# Substitutions in a nanobody against a bacterial PTS IIB subunit

The target was the lactose/cellobiose-specific IIB subunit of a bacterial phosphotransferase system (PTS).

Target sequence: MIKILLACNAGMSTSLLVNKMKKVAAEHKLEADIKAVPEIQAPSHFNDINILLLGPQIKFLENKMIELADGRFPVVTINTQKYGMMDGLGVLKDAILAIKEFKKANAQ

Starting nanobody, numbered sequentially along the chain: EVQLVESGGGLVQAGGSLRLFCAASGFTFSKTLMAWLRQAPGKRREWVADITSDGFPLYADSVKDRFTISRDNAKNTVSLQMNSLKPEDTAIYFCARTRPPNPLILAVDESDFDYWGQGTQVTVSS

Computed backbone of the complex, before any changes:
Amino acid sequence: MIKILLACNAGMSTSLLVNKMKKVAAEHKLEADIKAVPEIQAPSHFNDINILLLGPQIKFLENKMIELADGRFPVVTINTQKYGMMDGLGVLKDAILAIKEFKKANAQ
Amino acid sequence: EVQLVESGGGLVQAGGSLRLFCAASGFTFSKTLMAWLRQAPGKRREWVADITSDGFPLYADSVKDRFTISRDNAKNTVSLQMNSLKPEDTAIYFCARTRPPNPLILAVDESDFDYWGQGTQVTVSS
Repeated sequence: MIKILLACNAGMSTSLLVNKMKKVAAEHKLEADIKAVPEIQAPSHFNDINILLLGPQIKFLENKMIELADGRFPVVTINTQKYGMMDGLGVLKDAILAIKEFKKANAQ
Repeated sequence: EVQLVESGGGLVQAGGSLRLFCAASGFTFSKTLMAWLRQAPGKRREWVADITSDGFPLYADSVKDRFTISRDNAKNTVSLQMNSLKPEDTAIYFCARTRPPNPLILAVDESDFDYWGQGTQVTVSS
């Protein structure tokens, strides 16, 4: 089960992007748990996720979220174009690749 | 008695193409994530591409848009079409399957794979 958390600012909705990502995961039988929360709630999930994706509007929080993640998982800001286009396939692929790269770096 | 047999390697000039093949036996191939890894001289095996049982591919950034992984579940084969080859693609290429139990799509290190073949040499000259 791949656990993906998206964080956005309090005035933004990522539900359409999450639904598109879930659709891609289901189409390819990828076991994924994909959730979105406002950024203020994100740290409460940090014991049970494989990756944190940040909406582009909160990129300025990236270093803070990396610090709070404390080496447990990668923190990646979603590509602005893919976010704007609601590219569920592209965002899901980017997330999986980021997890794989994180595993590679920490295995050394 | 899991067996993976790679073929299709050789010497090619930069900018050229090769197609690698992997014949699999001894396990339920149609339900298994398959991968290609490569080992350049003096380096560890590195993940190149993988493909889910239903054909969903992922690629390492270094080969994205140049390599295409595909599978034929009826013939128990995986292939890797390699286009626009560069000298840095020179390596022994290995077909591998993921070690159960693991998150199938997240496999990347040698320890995530439990079987691979003898490898096939790809040499790209400038």

All structures were computed models of the complex, and all binding outcomes were predicted from them rather than measured.

## Design 1: p.Phe56Leu

For predicted binding to the target, p.Phe56Leu was roughly neutral. In the binder's CDR2 loop, Phe56 lay against target His28, Leu30, Leu89 and Lys93, whereas the smaller leucine reached only His28 and Lys93. Partial hydrophobic coverage apparently sufficed, but it offered no advantage, and the starting sequence remained the working design.

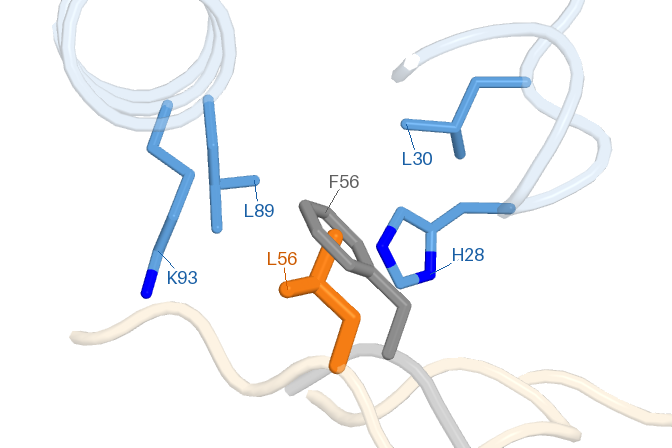
The p.Phe56Leu site, with the old side chain in gray, the new one in orange, and target His28, Leu30, Leu89 and Lys93 in blue. Only one of the repeated predictions is pictured each time, with dashes for its possible hydrogen bonds; the text counts only contacts that most of the models share.

## Design 2: p.Ala107Trp

The substitution p.Ala107Trp greatly weakened predicted binding and was discarded. Binder Ala107, in CDR3, had formed a backbone hydrogen bond to target Lys100. The variant could not be placed reliably on the target, possibly because a bulky indole fitted poorly where the backbone approached so closely.

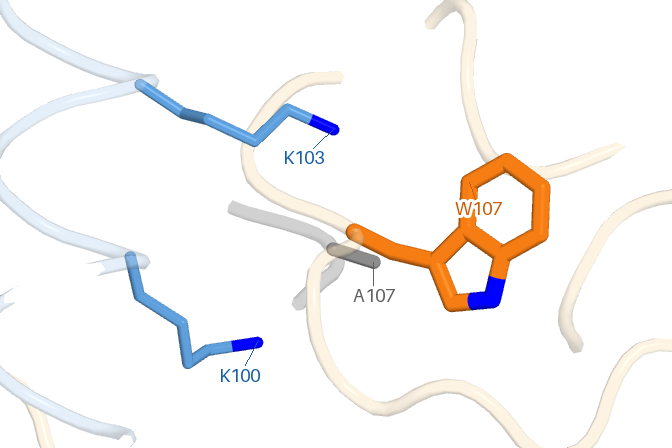
Binder substitution p.Ala107Trp beside target Lys100 and Lys103.

## Design 3: p.Thr52Gln + p.Asp109Leu

The main point about p.Thr52Gln + p.Asp109Leu was that it strengthened the predicted interaction. In CDR2, Thr52 had only grazed target Leu30, while the longer glutamine hydrogen-bonded to the backbone of target His28. In CDR3, Asp109 had hardly reached target Lys103 and Ala107, while leucine rested against both and against Lys104. Lysine carries its charge at the end of a hydrocarbon stem, which can suit a nonpolar partner.

Although binder Ile105 lost its contact with target Ile2, the pair entered the working design. This comparison alone could not divide the credit between them.

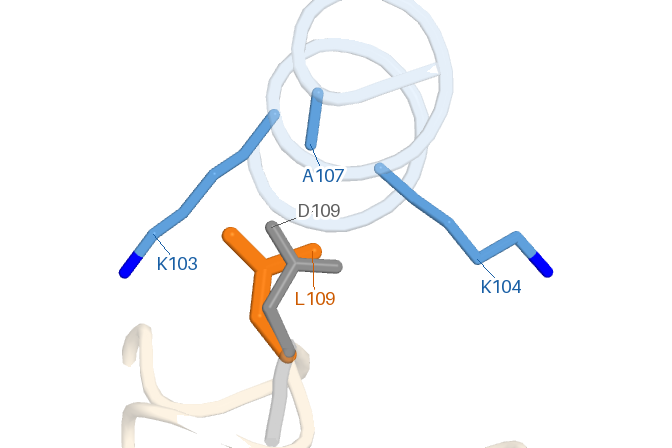
The p.Asp109Leu site with target Lys103, Lys104 and Ala107.

## Design 4: p.Gln52Tyr + p.Leu109Arg

For modeled binding, p.Gln52Tyr + p.Leu109Arg was highly detrimental and was not kept. No dependable complex emerged, so the new contacts were unknown. Tyrosine may have forfeited the hydrogen bond to target His28, and arginine may have been repelled by target Lys103 and Lys104.

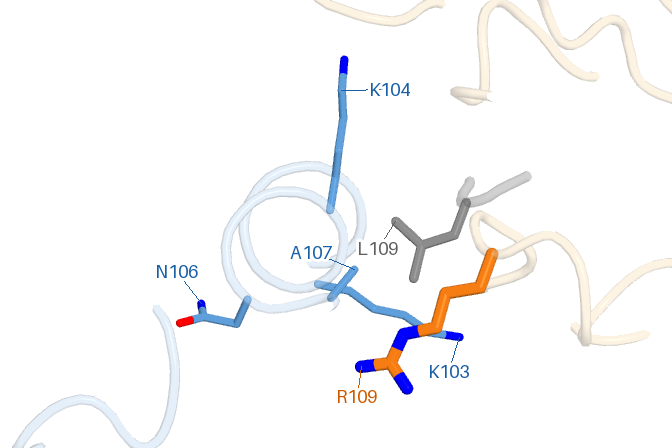
The p.Leu109Arg site with target Lys103, Lys104, Asn106 and Ala107.

## Design 5: p.Ala107Trp + p.Leu109Tyr

Together, p.Ala107Trp + p.Leu109Tyr sharply weakened predicted binding. Binder Trp107 retained the backbone hydrogen bond to target Lys100. Tyr109 contacted target Lys103 and Ala107 and hydrogen-bonded to the Lys103 backbone, but lacked leucine's contact with Lys104. Elsewhere, binder Leu58 reached target Lys100, and binder Asp61 made a backbone hydrogen bond with target Glu101 while their negative charges drew close.

Tryptophan alone had been damaging in design 2, so the loss could not be pinned on tyrosine. Neither was carried forward.

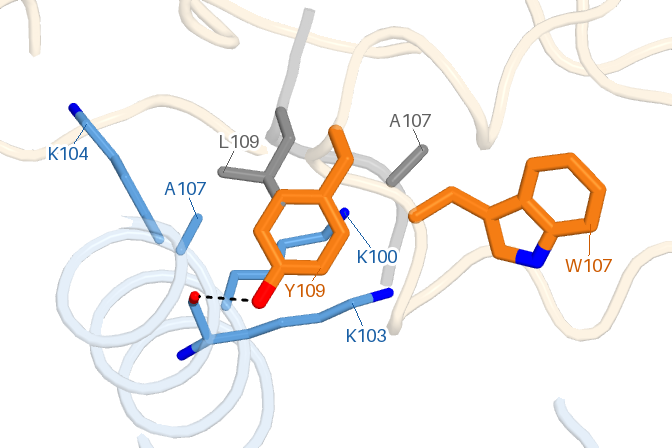
Binder substitutions p.Ala107Trp + p.Leu109Tyr with target Lys100, Lys103, Lys104 and Ala107.

## Design 6: p.Asp54Ala

The thing to know about p.Asp54Ala was that it left the predicted interaction essentially alone. Asp54 in CDR2 had both touched and hydrogen-bonded to target His28. Alanine gave up that bond but lay against target His28 and Lys29, while binder Phe56 gained target Ile96 and binder Ile105 regained target Ile2. The bond seemed dispensable or readily offset, and the working design was unchanged.

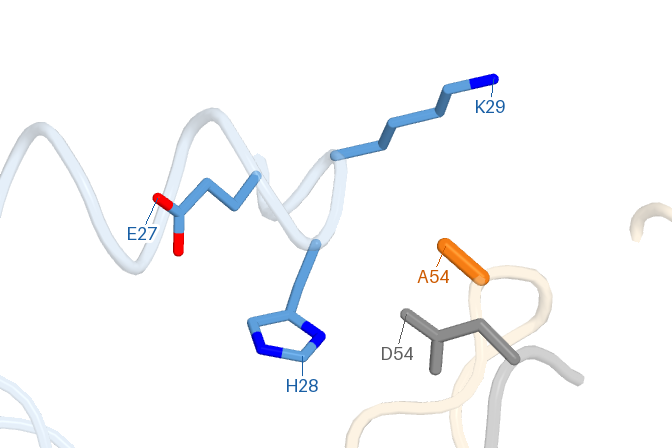
The p.Asp54Ala site beside target Glu27, His28 and Lys29.

## Design 7: p.Ile105Gly

For computed binding, p.Ile105Gly was detrimental. Ile105 in CDR3 had nestled against target Leu30 and Ile96 and made a backbone hydrogen bond to Lys100; glycine merely skimmed the surface. Binder Leu104 picked up target Leu30, but binder Leu106 lost target Ile2 and Ile99. Removing the side chain probably both uncovered a hydrophobic patch and loosened the loop. Isoleucine stayed.

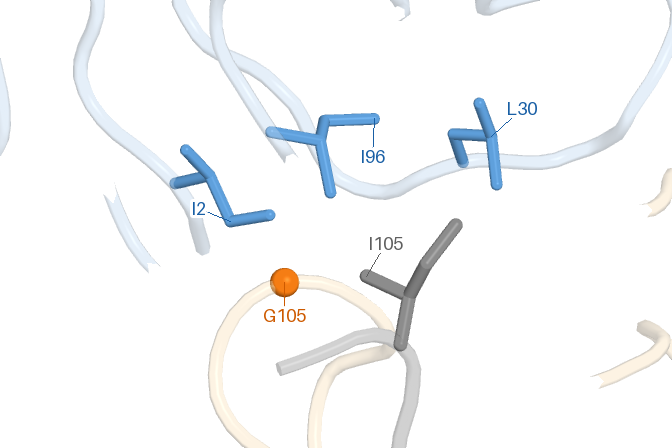
The p.Ile105Gly site with target Ile2, Leu30 and Ile96.

## Design 8: p.Gln52Met + p.Leu109Phe

The pair p.Gln52Met + p.Leu109Phe greatly weakened modeled binding and was set aside. Methionine traded the hydrogen bond to the target His28 backbone for packing against His28 and Leu30. Phenylalanine touched the same target residues as leucine, and binder Asp61 again approached the like-charged target Glu101. The lost bond, the bulkier ring or the repulsion could each have contributed.

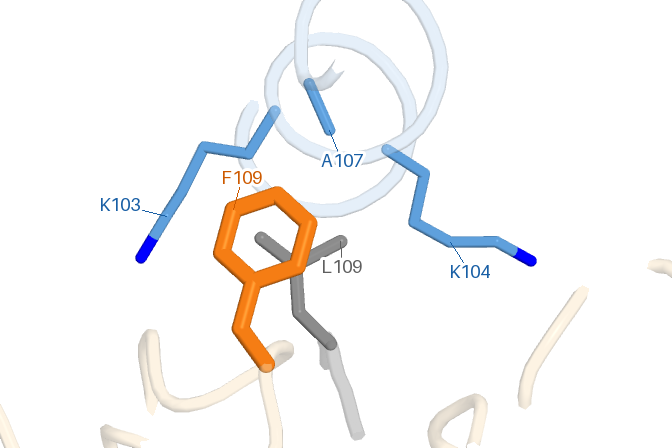
The p.Leu109Phe site with target Lys103, Lys104 and Ala107.

## Design 9: p.Asp50Tyr

What mattered about p.Asp50Tyr was that it severely weakened the predicted interaction. Asp50 in CDR2 had formed a salt bridge with target Lys100, which a large, uncharged ring could not reproduce. The variant had no trustworthy bound arrangement, so lost charge pairing and crowding were only plausible causes. Aspartate was retained.

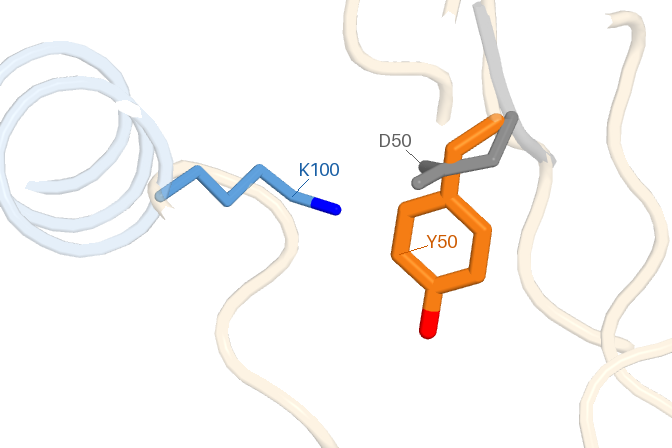
The p.Asp50Tyr variant laid onto the earlier design's pose, beside target Lys100.

## Design 10: p.Leu109Ala

For predicted binding, p.Leu109Ala was detrimental. Leucine had spanned target Lys103, Lys104 and Ala107, whereas alanine only brushed the last of these. This single substitution indicated that the leucine introduced in design 3 contributed in its own right, probably through its nonpolar reach, and the working design kept it.

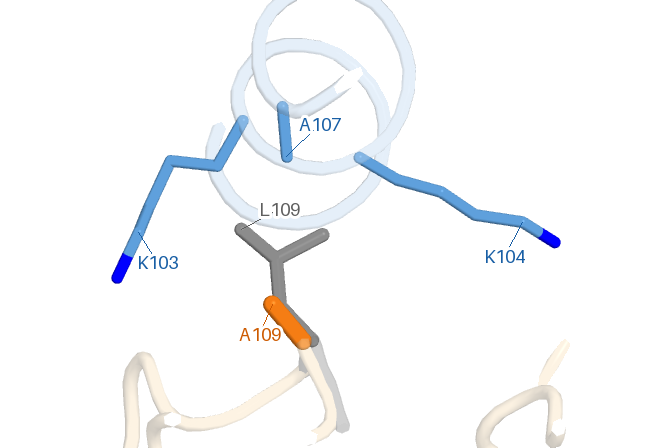
The p.Leu109Ala site with target Lys103, Lys104 and Ala107.

## Design 11: p.Phe56Leu + p.Leu58His

Combining p.Phe56Leu + p.Leu58His weakened predicted binding by a wide margin, and both were dropped. Binder Leu58 had lain against target Lys93 and Ile96, next to the patch covered by binder Phe56, but the variant's placement was too uncertain to assign contacts. Since p.Phe56Leu had been tolerated in the starting sequence, suspicion fell on the more polar histidine or on the combination.

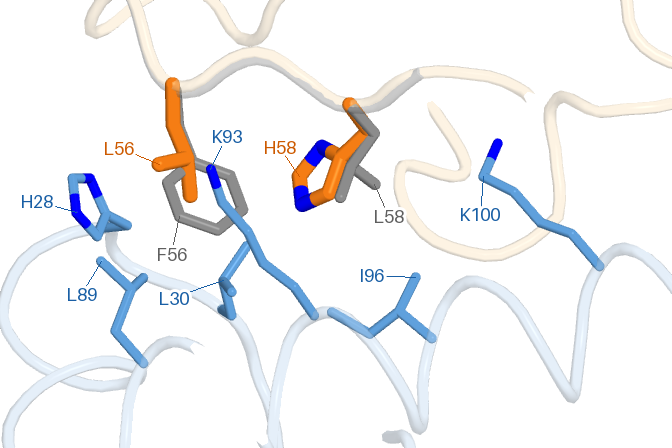
The p.Phe56Leu + p.Leu58His variant laid onto the earlier design's pose, with target His28, Leu30, Leu89, Lys93, Ile96 and Lys100.

## Design 12: p.Asp50Asn + p.Leu58Phe

The key result for p.Asp50Asn + p.Leu58Phe was a much weaker predicted interaction. Asparagine, similar to aspartate in size but uncharged, lost the salt bridge and scarcely met target Lys100. Phe58 kept leucine's contacts with target Lys93 and Ile96 and added Lys100. Binder Asp54 and Leu109 lost their packing against target His28 and Lys104, respectively, and binder Asp61 neared target Glu101.

The missing charge was a likely cause, though it was not isolated. Neither substitution was kept.

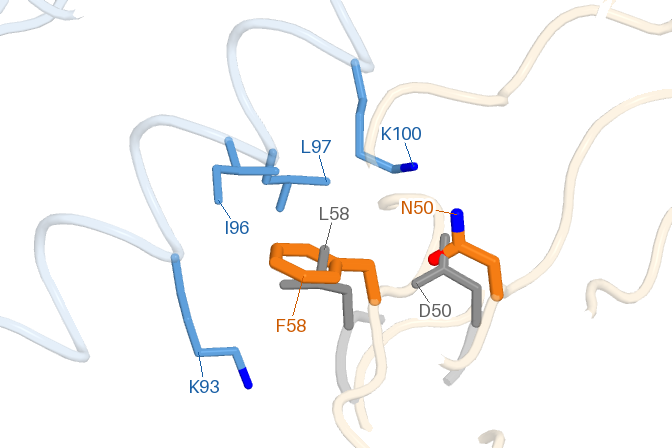
The p.Asp50Asn + p.Leu58Phe sites with target Lys93, Ile96, Leu97 and Lys100.

## Design 13: p.Leu58Pro

For modeled binding, p.Leu58Pro was strongly detrimental and was rejected. No reliable complex was obtained. Proline restricts the backbone and lacks an amide hydrogen, so it may have distorted this end of CDR2 as well as removing leucine's contacts with target Lys93 and Ile96.

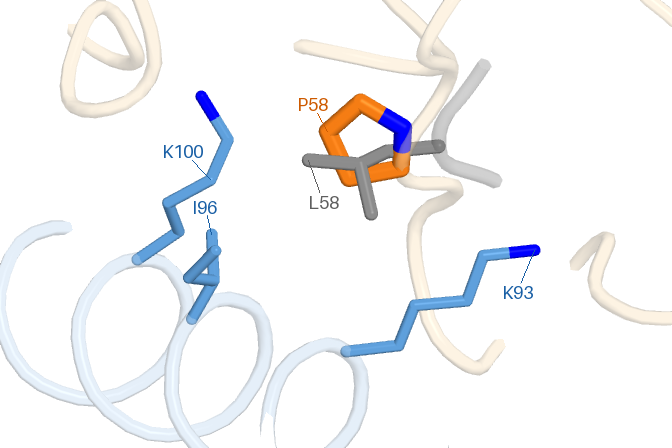
The p.Leu58Pro site with target Lys93, Ile96 and Lys100.

## Design 14: p.Asp54Ala + p.Asn102Ile

The pair p.Asp54Ala + p.Asn102Ile had little effect on predicted binding and was not adopted. Ala54 still touched target His28, with a backbone hydrogen bond in place of aspartate's bond. Position 102 in CDR3 made no consistent target contact before or after. Binder Phe56 gained target Leu92 and Ile96, and binder Ile105 exchanged target Leu30 for Ile2, with no evident net benefit.

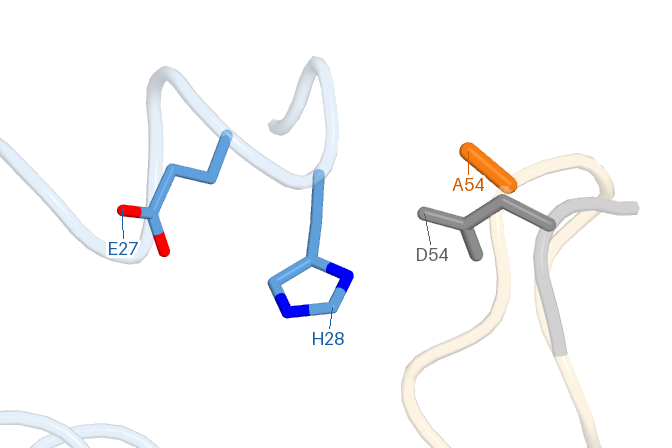
The p.Asp54Ala site beside target Glu27 and His28.

## Design 15: p.Leu109Gln

The point to note about p.Leu109Gln was that it weakened the computed interaction. Glutamine kept contact with target Ala107 but lost Lys103 and Lys104. Taken with the alanine result, this suggested that length alone was insufficient and that the lysine stems favored a nonpolar partner. Leucine remained.

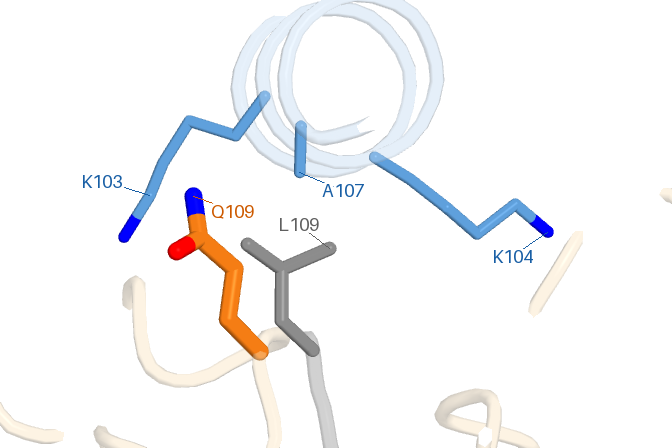
The p.Leu109Gln site with target Lys103, Lys104 and Ala107.

## Design 16: p.Asp50Glu

For predicted binding, p.Asp50Glu was detrimental. The salt bridge to target Lys100 survived and binder Ile105 regained target Ile2, but binder Leu109 lost target Lys104. The extra methylene may have shifted how the binder sat, implying that geometry mattered as well as charge. The working design kept aspartate.

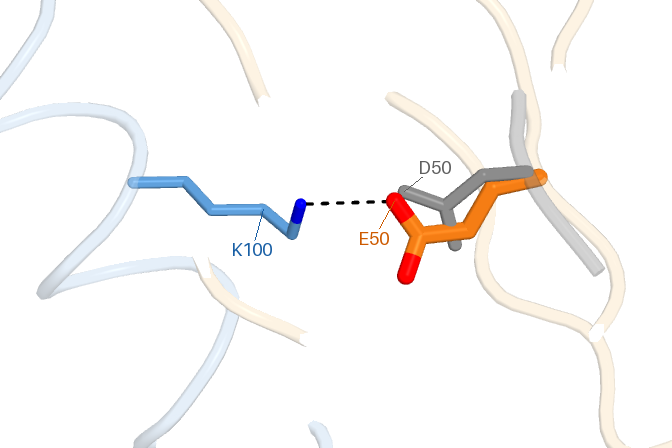
The p.Asp50Glu site beside target Lys100.

## Design 17: p.Asp54Tyr

The substitution p.Asp54Tyr improved predicted binding and joined the working design. Tyrosine gave up the hydrogen bond to target His28 and lay against His28 and Lys29. Binder Phe56 gained target Leu92 and Ile96, and binder Ile105 regained target Ile2.

Similar contacts had appeared in the neutral designs containing Ala54, so they did not by themselves explain the gain. The broad ring may have covered the same target residues more fully than a methyl group could.

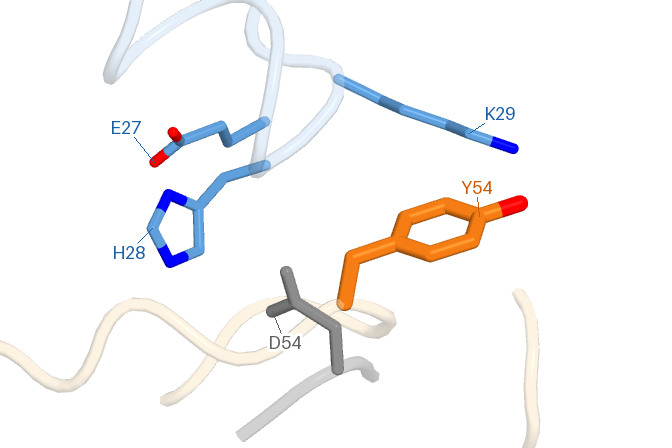
The p.Asp54Tyr site with target Glu27, His28 and Lys29.

## Design 18: p.Thr98Ala + p.Arg99Lys

The thing to know about p.Thr98Ala + p.Arg99Lys was that it strengthened the predicted interaction, and both were carried forward. Neither CDR3 position had a lasting target contact before or after, so direct contacts gave no explanation. The hydrogen bond from binder Gln52 to the target His28 backbone, first seen in design 3, was recovered. An indirect effect on loop shape was possible, but neither substitution could be credited alone.

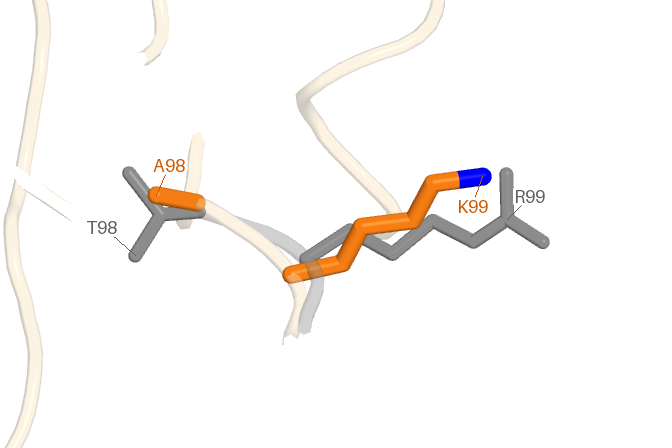
The p.Thr98Ala + p.Arg99Lys sites, with no target residue close enough to be drawn.

## The resulting nanobody: p.Thr52Gln + p.Asp54Tyr + p.Thr98Ala + p.Arg99Lys + p.Asp109Leu

Design 18 was the best overall. Its predicted binding was far better than that of the starting nanobody, and its interface was modeled with confidence.

Final sequence: EVQLVESGGGLVQAGGSLRLFCAASGFTFSKTLMAWLRQAPGKRREWVADIQSYGFPLYADSVKDRFTISRDNAKNTVSLQMNSLKPEDTAIYFCARAKPPNPLILAVLESDFDYWGQGTQVTVSS

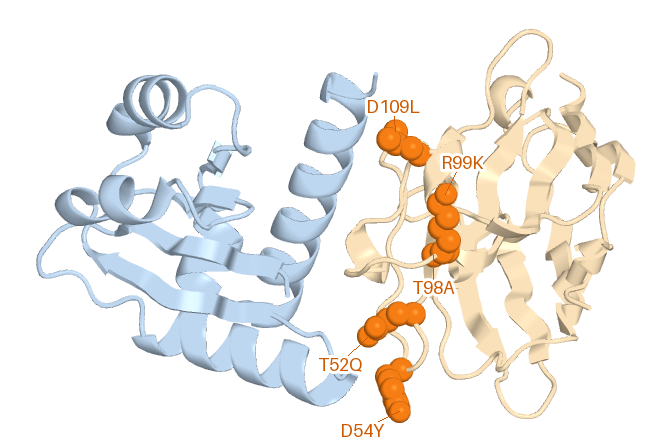
The whole final complex, with the target in pale blue, the binder in pale orange and the side chains that differ from the start as orange spheres.

## What the target favored in a binder

The predictions favored a hydrophobic center. Binder Phe56, Leu58 and Ile105 covered a surface that included target Ile2, Leu30, Leu89, Leu92 and Ile96, although leucine was tolerated at position 56 when introduced alone. Binder Trp47, Leu106 and Val108 added packing, and binder Asp112 paired with target Lys103, but these positions were not varied.

Around that center, the models preferred a short acidic side chain, aspartate, at binder position 50 opposite target Lys100, and a small one, alanine, at binder position 107. Leucine suited position 109, along target Lys103 and Lys104: a lysine-rich surface did not call for acidic partners everywhere. Near target His28, the favored binder residues were an aromatic Tyr54 and a hydrogen-bonding Gln52, though the latter was never tested alone. Binder Ala98 and Lys99 were favored as a pair away from the interface.

The predictions argued against lengthening binder Asp50, placing tryptophan at 107 or proline at 58, stripping the side chain from 105, and making 109 small or polar. Designs that removed the charge at 50 or brought binder Asp61 close to target Glu101 also fared poorly.